Client: The target is a ParE-like toxin from a type II ParDE toxin-antitoxin system of Anaeroplasma, and the binder is a nanobody.

Target: MIYSYELTDLVIKDIDDTLNYISNKLCNKKAAIDLMNNIEACINNICAFPLSYSNCNYYLIKDDSIRHAVIKNYILVFKIYDNKIIFLRFKYSKQNKIL

Starting design: QVQLVESGGGLVQAGGSLRLSCAASGRTSSIFVMGWFRQAQGKEREFVATINWSASITYYTNSVKGRFTISRDDATNTVYLQMNSLKPEDTAIYYCAASKSILGSGAKRASVYNYWGQGTQVTVSS

The two are predicted to dock like this:
């Protein structure tokens, strides 16, 4: 009942860039740690209940398998493929009006 | 698909220092977290330290905070554990571990790690 998952190189870079910015540029290691814990929890919940998340038109192309989750001011975009979850992007929600 | 090779263990007097190295090879592009665990004779394997791939987040077990530092070298795909002010209770086999999962505080659990080195012995004499 729990999906396995994969991270694209792009979502890894999105997350790393965000955490590095908060931790190093904003000098707020605690906020970066808190965000990482929220991302971990969100990924676990997506892998358990992927269909509880809303569809989105990430590429302006209708694909019913592409969904998103909100984590604070960010969105985590993922796709359901076979028995896997593929995490596609992690973006500041105000910067990208996919929703 | 990922191989981890530890080095740098040995015998050292209490108060001394050692630096452990863990070289990762193979398909390393999908590894998000690397860390160190240790196992003393007759005890369970315990968490020591972890670092995310970008080196922006580190975790340490309380007994090593301020004495041990985890770091990574992007050019050599290597993670280090600098161990200072060593105590006899630090004596253990030290294992390098790697995970393809996104982990926050969950990185403290050995069960979430997909790849393990063979271990390097650290012995701290009094």
């Amino acid at each position: 009942m729990i999906y396995s998952y994969e991270l694209t190189d792009l979502v890894i870079k999105d997350i790393d860039d965000t955490l590095n910015y908060i931790s190093n540029k904003l000098c707020n290691k605690k906020a970066a740690i808190d965000l990482m814990n929220n991302i971990e929890a969100c990924i676990n919940n997506i892998c358990a209940f992927p269909l509880s998340y809303s569809n989105c038109n990430y590429y302006l192309i209708k694909d019913d398998s592409i969904r998103h989750a909100v984590i604070k001011n960010y969105i985590l975009v993922f796709k359901i493929y076979d028995n896997k979850i593929i995490f596609l992007r992690f973006k500041y929600s105000k910067q990208n009006k996919i929703l | 698909q990922v191989q981890l090779v530890e080095s740098g263990g040995g015998l050292v007097q209490a108060g001394g220092s050692l630096r452990l190295s863990c070289a990762a090879s193979g398909r390393t592009s999908s590894i998000f977290v690397m860390g160190w665990f240790r196992q003393a004779q007759g005890k369970e394997r315990e968490f020591v330290a972890t670092i995310n791939w970008s080196a922006s987040i580190t975790y340490y077990t309380n007994s090593v905070k301020g004495r041990f530092t985890i770091s990574r070298d992007d050019a050599t795909n290597t993670v280090y554990l600098q161990m200072n002010s060593l105590k006899p209770e630090d004596t253990a086999i030290y294992y390098c571990a790697a995970s393809k999962s996104i982990l926050g505080s969950g990185a403290k659990r050995a069960s979430v790690y997909n790849y393990w080195g063979q271990g390097t012995q650290v012995t701290v004499s009094s």

How does it sit?

Consultant: The structures and outcomes here all come from computation, with no experiment behind them. Numbering is sequential along each chain rather than by an antibody scheme.

The binder lies mainly across target helices. In CDR1, Phe32 rests on target Met36. In CDR2, Ser54 meets target Asp16, Tyr59 leans on target Ile33, and Ile57 nestles among target Leu19, Ala32, Ile33 and Met36. In CDR3, Ile102 fits against target Leu7, Ile39 and Ile43. That loop also makes backbone hydrogen bonds: Ile102 to target Tyr5, Ser105 to target Asn37, and Gly104 and Gly106 to target Glu40.

Client: What do Y59P, S101H and S105I do?

Consultant: Tyr59 and Ser105 hold target Ile33 and Asn37, while Ser101 grazes target Tyr5. Predicted binding is weaker, so the starting design stays. No reliable pose emerges, though proline might distort the backbone beside binder Ile57.

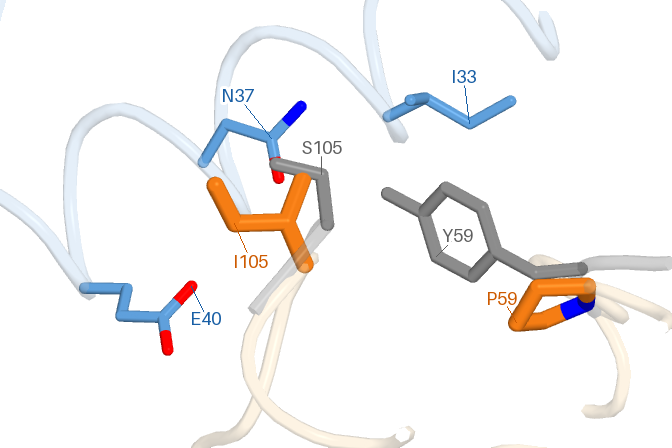
S105I and Y59P near target Ile33, Asn37 and Glu40, with old side chains gray, new ones orange and target residues blue. These views use one predicted model apiece and draw its polar contacts as dashes; a bond that most other predictions lack is treated as absent in the text.

Client: What about A55G with R109L?

Consultant: Neither Ala55 nor Arg109 steadily touches the target. The mutant has weaker predicted binding and is dropped. Its placement is uncertain, and the contacts don't explain the loss.

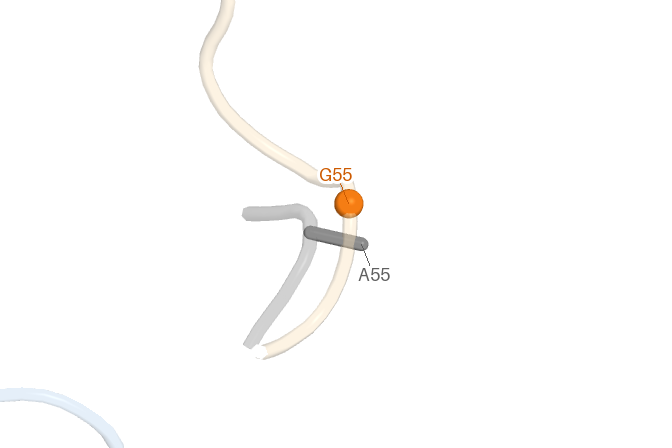
A55G, with no target residue close enough to draw.

Client: And T58D, S101K and I102V?

Consultant: Thr58 has no steady partner, Ser101 brushes target Tyr5, and Ile102 occupies the hydrophobic patch around target Ile43. Predicted binding is much stronger, making this the running best. Asp58 forms a salt bridge with target Lys29, Lys101 lies against target Tyr5, and Val102 keeps isoleucine's contacts. Both the charge pair and lysine's long chain against the aromatic residue could help, but neither is isolated.

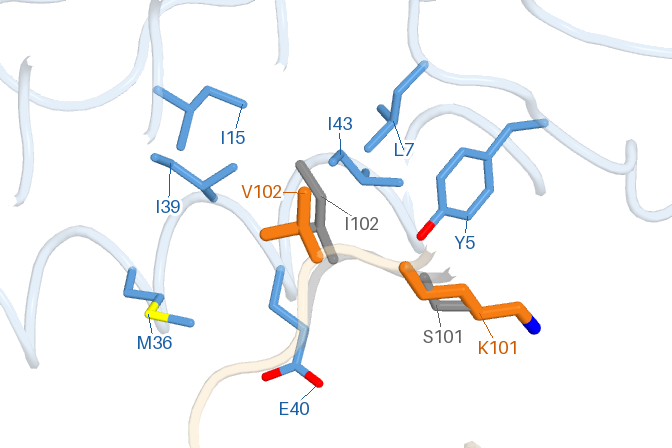
I102V and S101K near target Tyr5, Leu7, Ile39 and Ile43.

Client: How do S29G, N52D and D58W fare?

Consultant: Binder Ser29 skims target Asp9 and Ile12, Asn52 hydrogen-bonds to target Asp16, and Asp58 pairs with target Lys29. Predicted binding becomes much weaker, and the running best stands. There is no dependable pose, but Asp52 would plausibly repel target Asp16, and tryptophan cannot form the salt bridge.

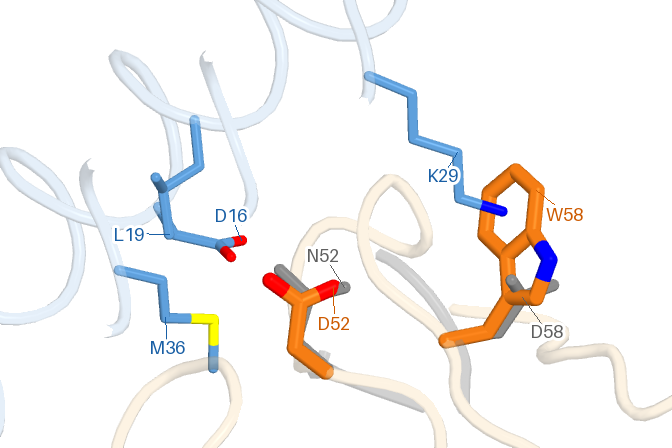
N52D and D58W laid onto the earlier pose, near target Asp16 and Lys29.

Client: What happens with S54E, S56A and L103R?

Consultant: Ser54 touches target Asp16, Ser56 meets target Asn20 and Ser23, and Leu103 grazes target Met36 and Glu40. This mutant is rejected for much weaker predicted binding. It cannot be placed confidently; one suspect is the longer, negative Glu54 beside target Asp16.

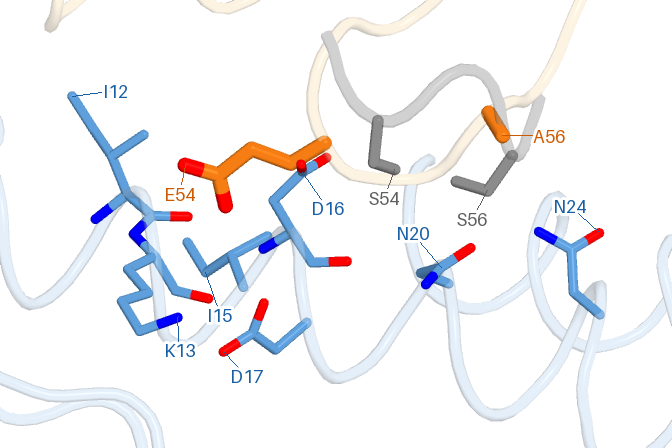
S54E and S56A laid onto the earlier pose, near target Asp16 and Asn20.

Client: And I31V, W53R and L103P?

Consultant: Ile31 has no steady contact, Trp53 brushes target Asp16, and Leu103 skims target Met36 and Glu40. Predicted binding is stronger, and all three carry forward. Val31 grazes target Ile12, Arg53 rests on it while making a backbone hydrogen bond to target Asp16, and Pro103 settles on target Met36. Binder Arg27 gains a salt bridge to target Asp9, though Gly104 loses its bond to target Glu40. Arginine may suit this acidic helix, and proline may steady CDR3.

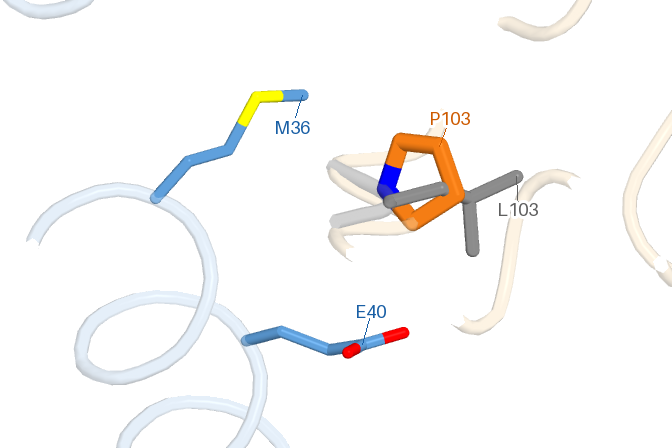
L103P beside target Met36 and Glu40.

Client: What comes of S54N with D58S?

Consultant: Ser54 hydrogen-bonds to target Asp16 through backbone and side chain and touches target Asn20; Asp58 pairs with target Lys29. Predicted binding is weaker, so neither stays. Asn54 keeps one bond to Asp16 and reaches target Asn24, but Ser58 has no partner, and binder Asn52 loses its bond. A new salt bridge from Arg53 to target Asp16 apparently fails to compensate.

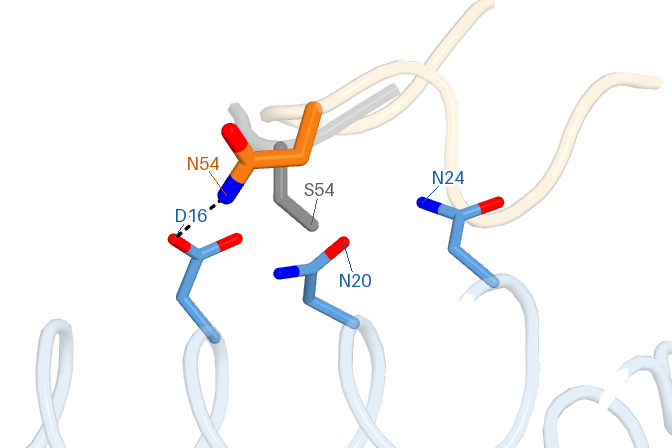
S54N among target Asp16, Asn20 and Asn24.

Client: How about R53W, I57L and G104S?

Consultant: Arg53 engages target Ile12 and Asp16, Ile57 fills the patch around target Leu19, and Gly104 skims target Met36, Asn37 and Glu40. Much weaker predicted binding rules this mutant out. With no trustworthy pose, the cause is unclear, especially as earlier designs accommodate Trp53.

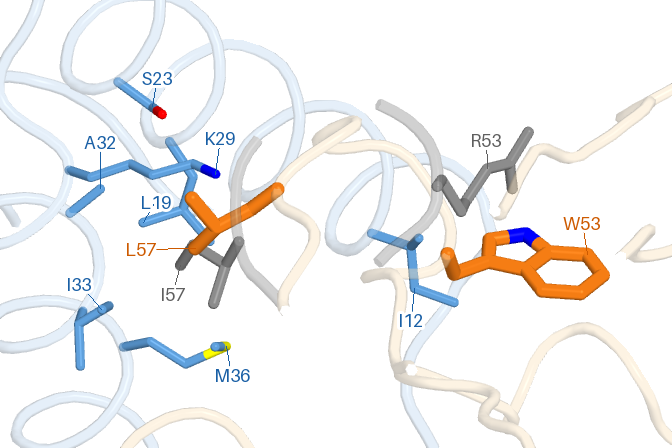
I57L and R53W near target Ile12, Leu19, Ile33 and Met36.

Client: And S56G with V112A?

Consultant: Ser56 touches target Asn20 and makes a backbone bond to target Ser23; Val112 has no steady contact. The pair gives weaker predicted binding and is discarded. Gly56 only brushes target Lys29, Ala112 stays unengaged, and several polar links to target Asp9 and Asp16 disappear. Glycine's flexibility may loosen CDR2.

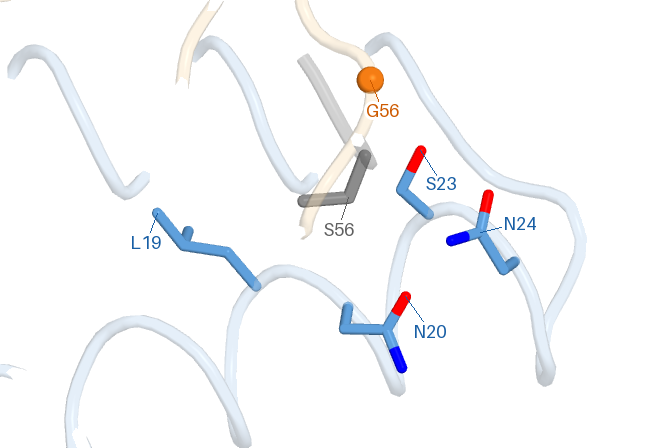
S56G near target Leu19, Asn20, Ser23 and Asn24.

Client: What do R53D, K101T and V102F give?

Consultant: Arg53 meets target Ile12 and Asp16, Lys101 and Val102 hold target Tyr5, and Val102 also touches target Leu7, Met36 and Ile43. Predicted binding is far weaker, leaving the running best in place. No pose is reliable, but Asp53 could repel target Asp16, and phenylalanine could overfill valine's space.

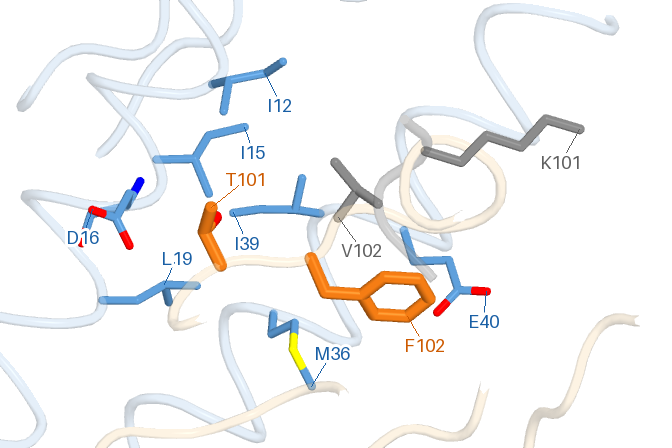
V102F and K101T with target Ile15, Met36, Ile39 and Glu40.

Client: And N52V with K100N?

Consultant: Asn52 hydrogen-bonds to target Asp16, and Lys100 grazes target Leu7. Predicted binding is about the same, so neither is adopted. Val52 leans on target Met36 as binder Phe32 leaves it, Asn100 still grazes Leu7, and Arg53 switches to a salt bridge with target Asp16. These exchanges may cancel out.

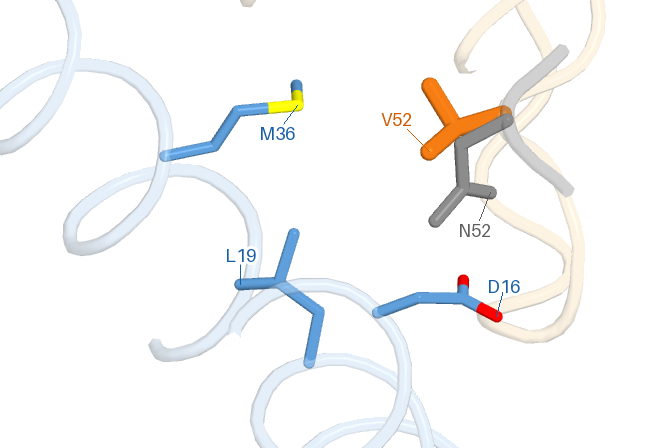
N52V near target Asp16, Leu19 and Met36.

Client: What about V102T and G104S?

Consultant: Val102 bonds to target Tyr5 and covers the neighbouring hydrophobic patch, while Gly104 lightly touches target Met36, Asn37 and Glu40. Predicted binding hardly moves, and the running best remains. Thr102 retains only target Met36, while Ser104 hydrogen-bonds to target Glu40, perhaps offsetting the lost contacts.

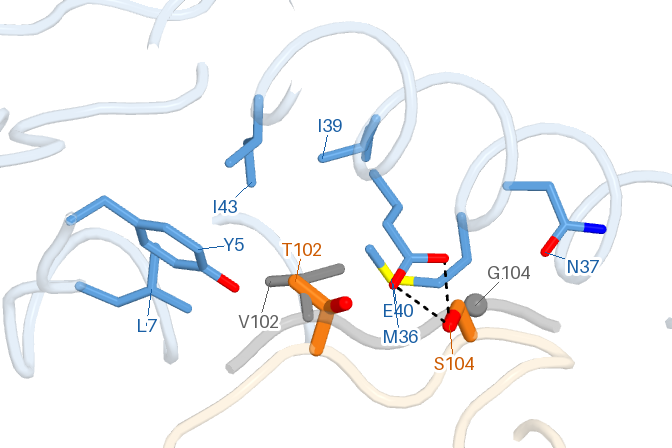
V102T and G104S near target Tyr5, Met36 and Glu40.

Client: How do D58T, V102I and N114D compare?

Consultant: Asp58 pairs with target Lys29, Val102 sits by target Tyr5 and Ile43, and Asn114 has no steady partner. With predicted binding essentially unchanged, none carries forward. Thr58 merely brushes Lys29, Ile102 keeps the Tyr5 bond and touches target Leu7, Ile15, Ile39 and Ile43, and Asp114 stays free. Two earlier substitutions are reversed here, suggesting that the salt bridge is dispensable and that binder Lys101 may have contributed to that earlier gain.

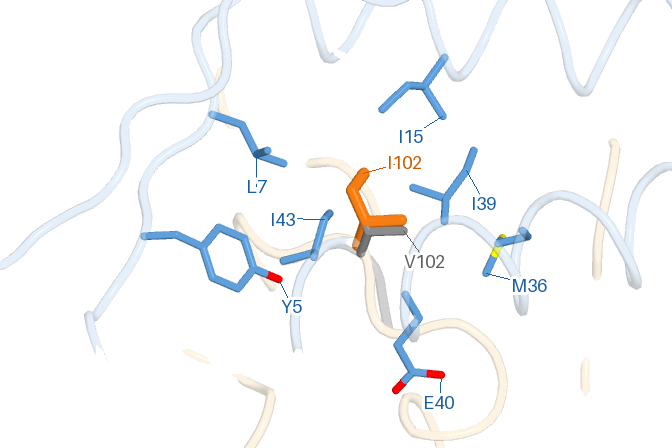
V102I among target Tyr5, Leu7, Ile15, Ile39 and Ile43.

Client: And R53N, Y59K and P103L?

Consultant: Arg53 contacts target Ile12 and Asp16, Tyr59 skims target Ile33 and Asn37, and Pro103 rests on target Met36. Predicted binding comes out weaker, so these are dropped. Asn53 hydrogen-bonds to Asp16, Lys59 finds no partner, and Leu103 makes only glancing contacts. Binder Asn52 and Ser54 each lose a bond to target Asp16, which may contribute.

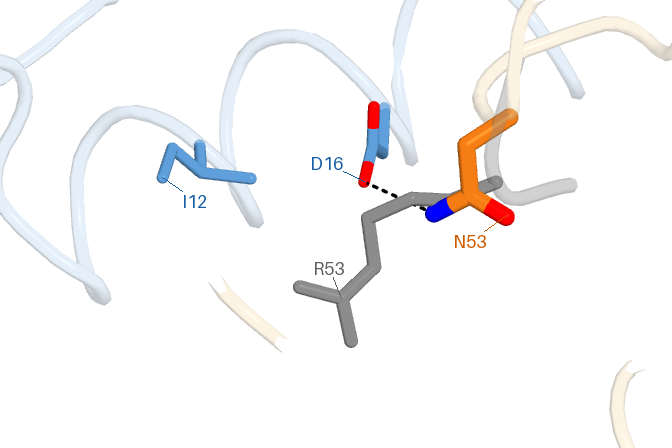
R53N beside target Ile12 and Asp16.

Client: What happens with V31N, R53K and I57L?

Consultant: Val31 grazes target Ile12, Arg53 meets target Ile12 and Asp16, and Ile57 covers target Leu19, Ala32, Ile33 and Met36. Predicted binding is similar, and the running best holds. Asn31 loses contact, Lys53 keeps the backbone bond, and Leu57 covers the same patch plus target Lys29. The two conservative substitutions seem to preserve the local chemistry.

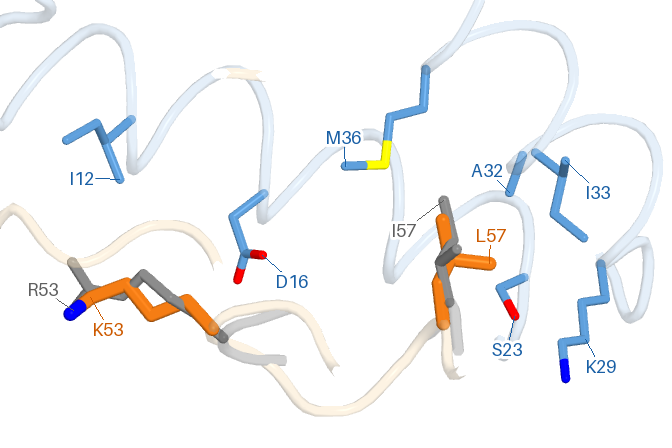
I57L and R53K near target Asp16, Lys29, Ile33 and Met36.

Client: And R53S with A107I?

Consultant: Arg53 again starts on target Ile12 and Asp16, while Ala107 has no steady contact. Predicted binding stays level, so neither is kept. Ser53 just reaches target Asp16, and Ile107 brushes target Met36. A positive charge at binder position 53 therefore looks optional, at least in this pairing.

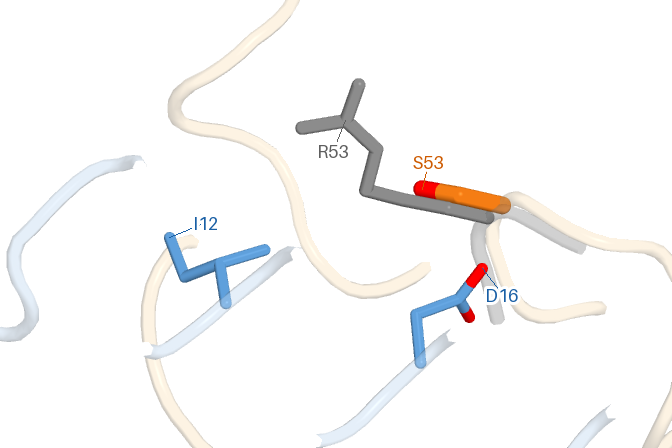
R53S beside target Ile12 and Asp16.

Client: What do V33A and Y59H do?

Consultant: Binder Val33 grazes target Met36, and Tyr59 skims target Ile33 and Asn37. Stronger predicted binding makes this mutant the running best. Ala33 has no steady contact, and His59 only brushes target Ile33. Elsewhere, Gly104 and Ser105 gain hydrogen bonds to target Glu40, Arg53 shifts from target Ile12 onto Asp16, and Val102 leaves target Leu7. The smaller side chains may let the loops settle differently, though their effects cannot be separated.

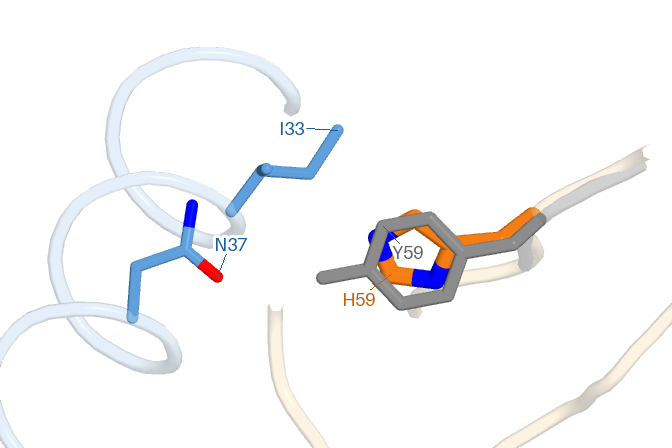
Y59H near target Ile33 and Asn37.

Client: How about S54Q, K101Y and V102W?

Consultant: Ser54 bonds twice to target Asp16, Lys101 lies on target Tyr5, and Val102 fits against target Met36, Ile39 and Ile43. Predicted binding is much weaker, and the mutant is set aside. It has no convincing pose. All three side chains grow, so crowding is plausible.

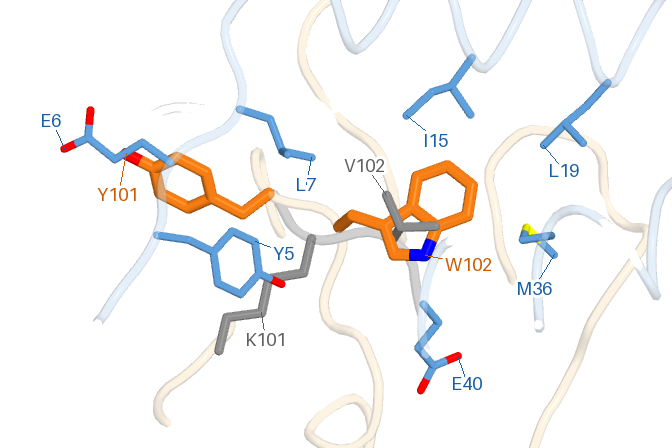
V102W and K101Y with target Tyr5, Leu7, Met36 and Glu40.

Client: And S29R, N52K and D58N?

Consultant: Binder Ser29 and Asn52 hydrogen-bond to target Asp9 and Asp16 respectively, and Asp58 pairs with target Lys29. The result is far weaker predicted binding, so none stays. Arg29 forms a salt bridge with target Asp9, Lys52 lies on target Met36, and Asn58 has no partner. Arg53 trades its backbone bond to target Asp16 for a salt bridge, and binder Phe32 loses contact there. Fitting lysine against a hydrophobic surface may cost more than the new charge pairs return.

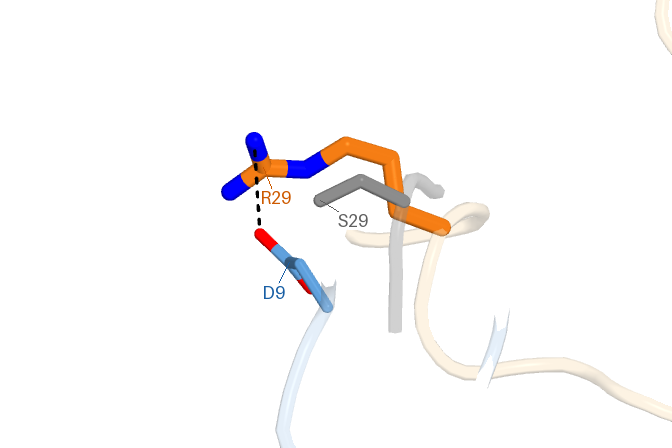
S29R beside target Asp9.

Client: Which design is best overall?

Consultant: The one carrying I31V, V33A, W53R, T58D, Y59H, S101K, I102V and L103P. Its predicted binding is much stronger than the starting design's, with moderate confidence in the modelled interface.

Final design: QVQLVESGGGLVQAGGSLRLSCAASGRTSSVFAMGWFRQAQGKEREFVATINRSASIDHYTNSVKGRFTISRDDATNTVYLQMNSLKPEDTAIYYCAASKKVPGSGAKRASVYNYWGQGTQVTVSS

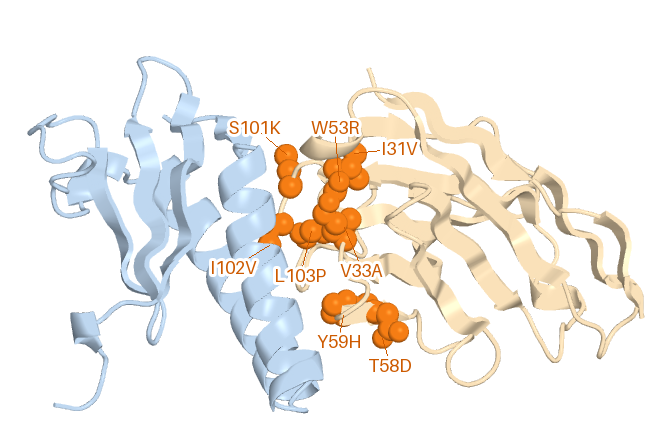
The final complex, with the target pale blue, the binder pale orange and side chains that differ from the start as orange spheres.

Client: What does this target want from a binder?

Consultant: The predictions favor hydrophobic cover around target Met36, supplied by binder Phe32, Ile57, Val102 and Pro103. Medium aliphatic side chains suit positions 57 and 102. Valine and isoleucine both serve at 102, bonding through the backbone to target Tyr5, with Lys101 alongside.

Around that core, they favor small polar residues: Asn52 and Ser54 at target Asp16, Ser56 at target Asn20 and Ser23, and Gly104, Ser105 and Gly106 at target Glu40. Arg27 and Asp58 complement target Asp9 and Lys29, although Asp58, like Asn52 and Arg53, is replaceable in some combinations. The smaller binder pair Ala33 and His59 is also favored.

They disfavor mutants with acidic residues at binder positions 52 to 54, lysine at 52, aromatics at 102, glycine at 55 or 56, or proline at 59. Each of those comes with other substitutions, so the individual warnings remain inferences.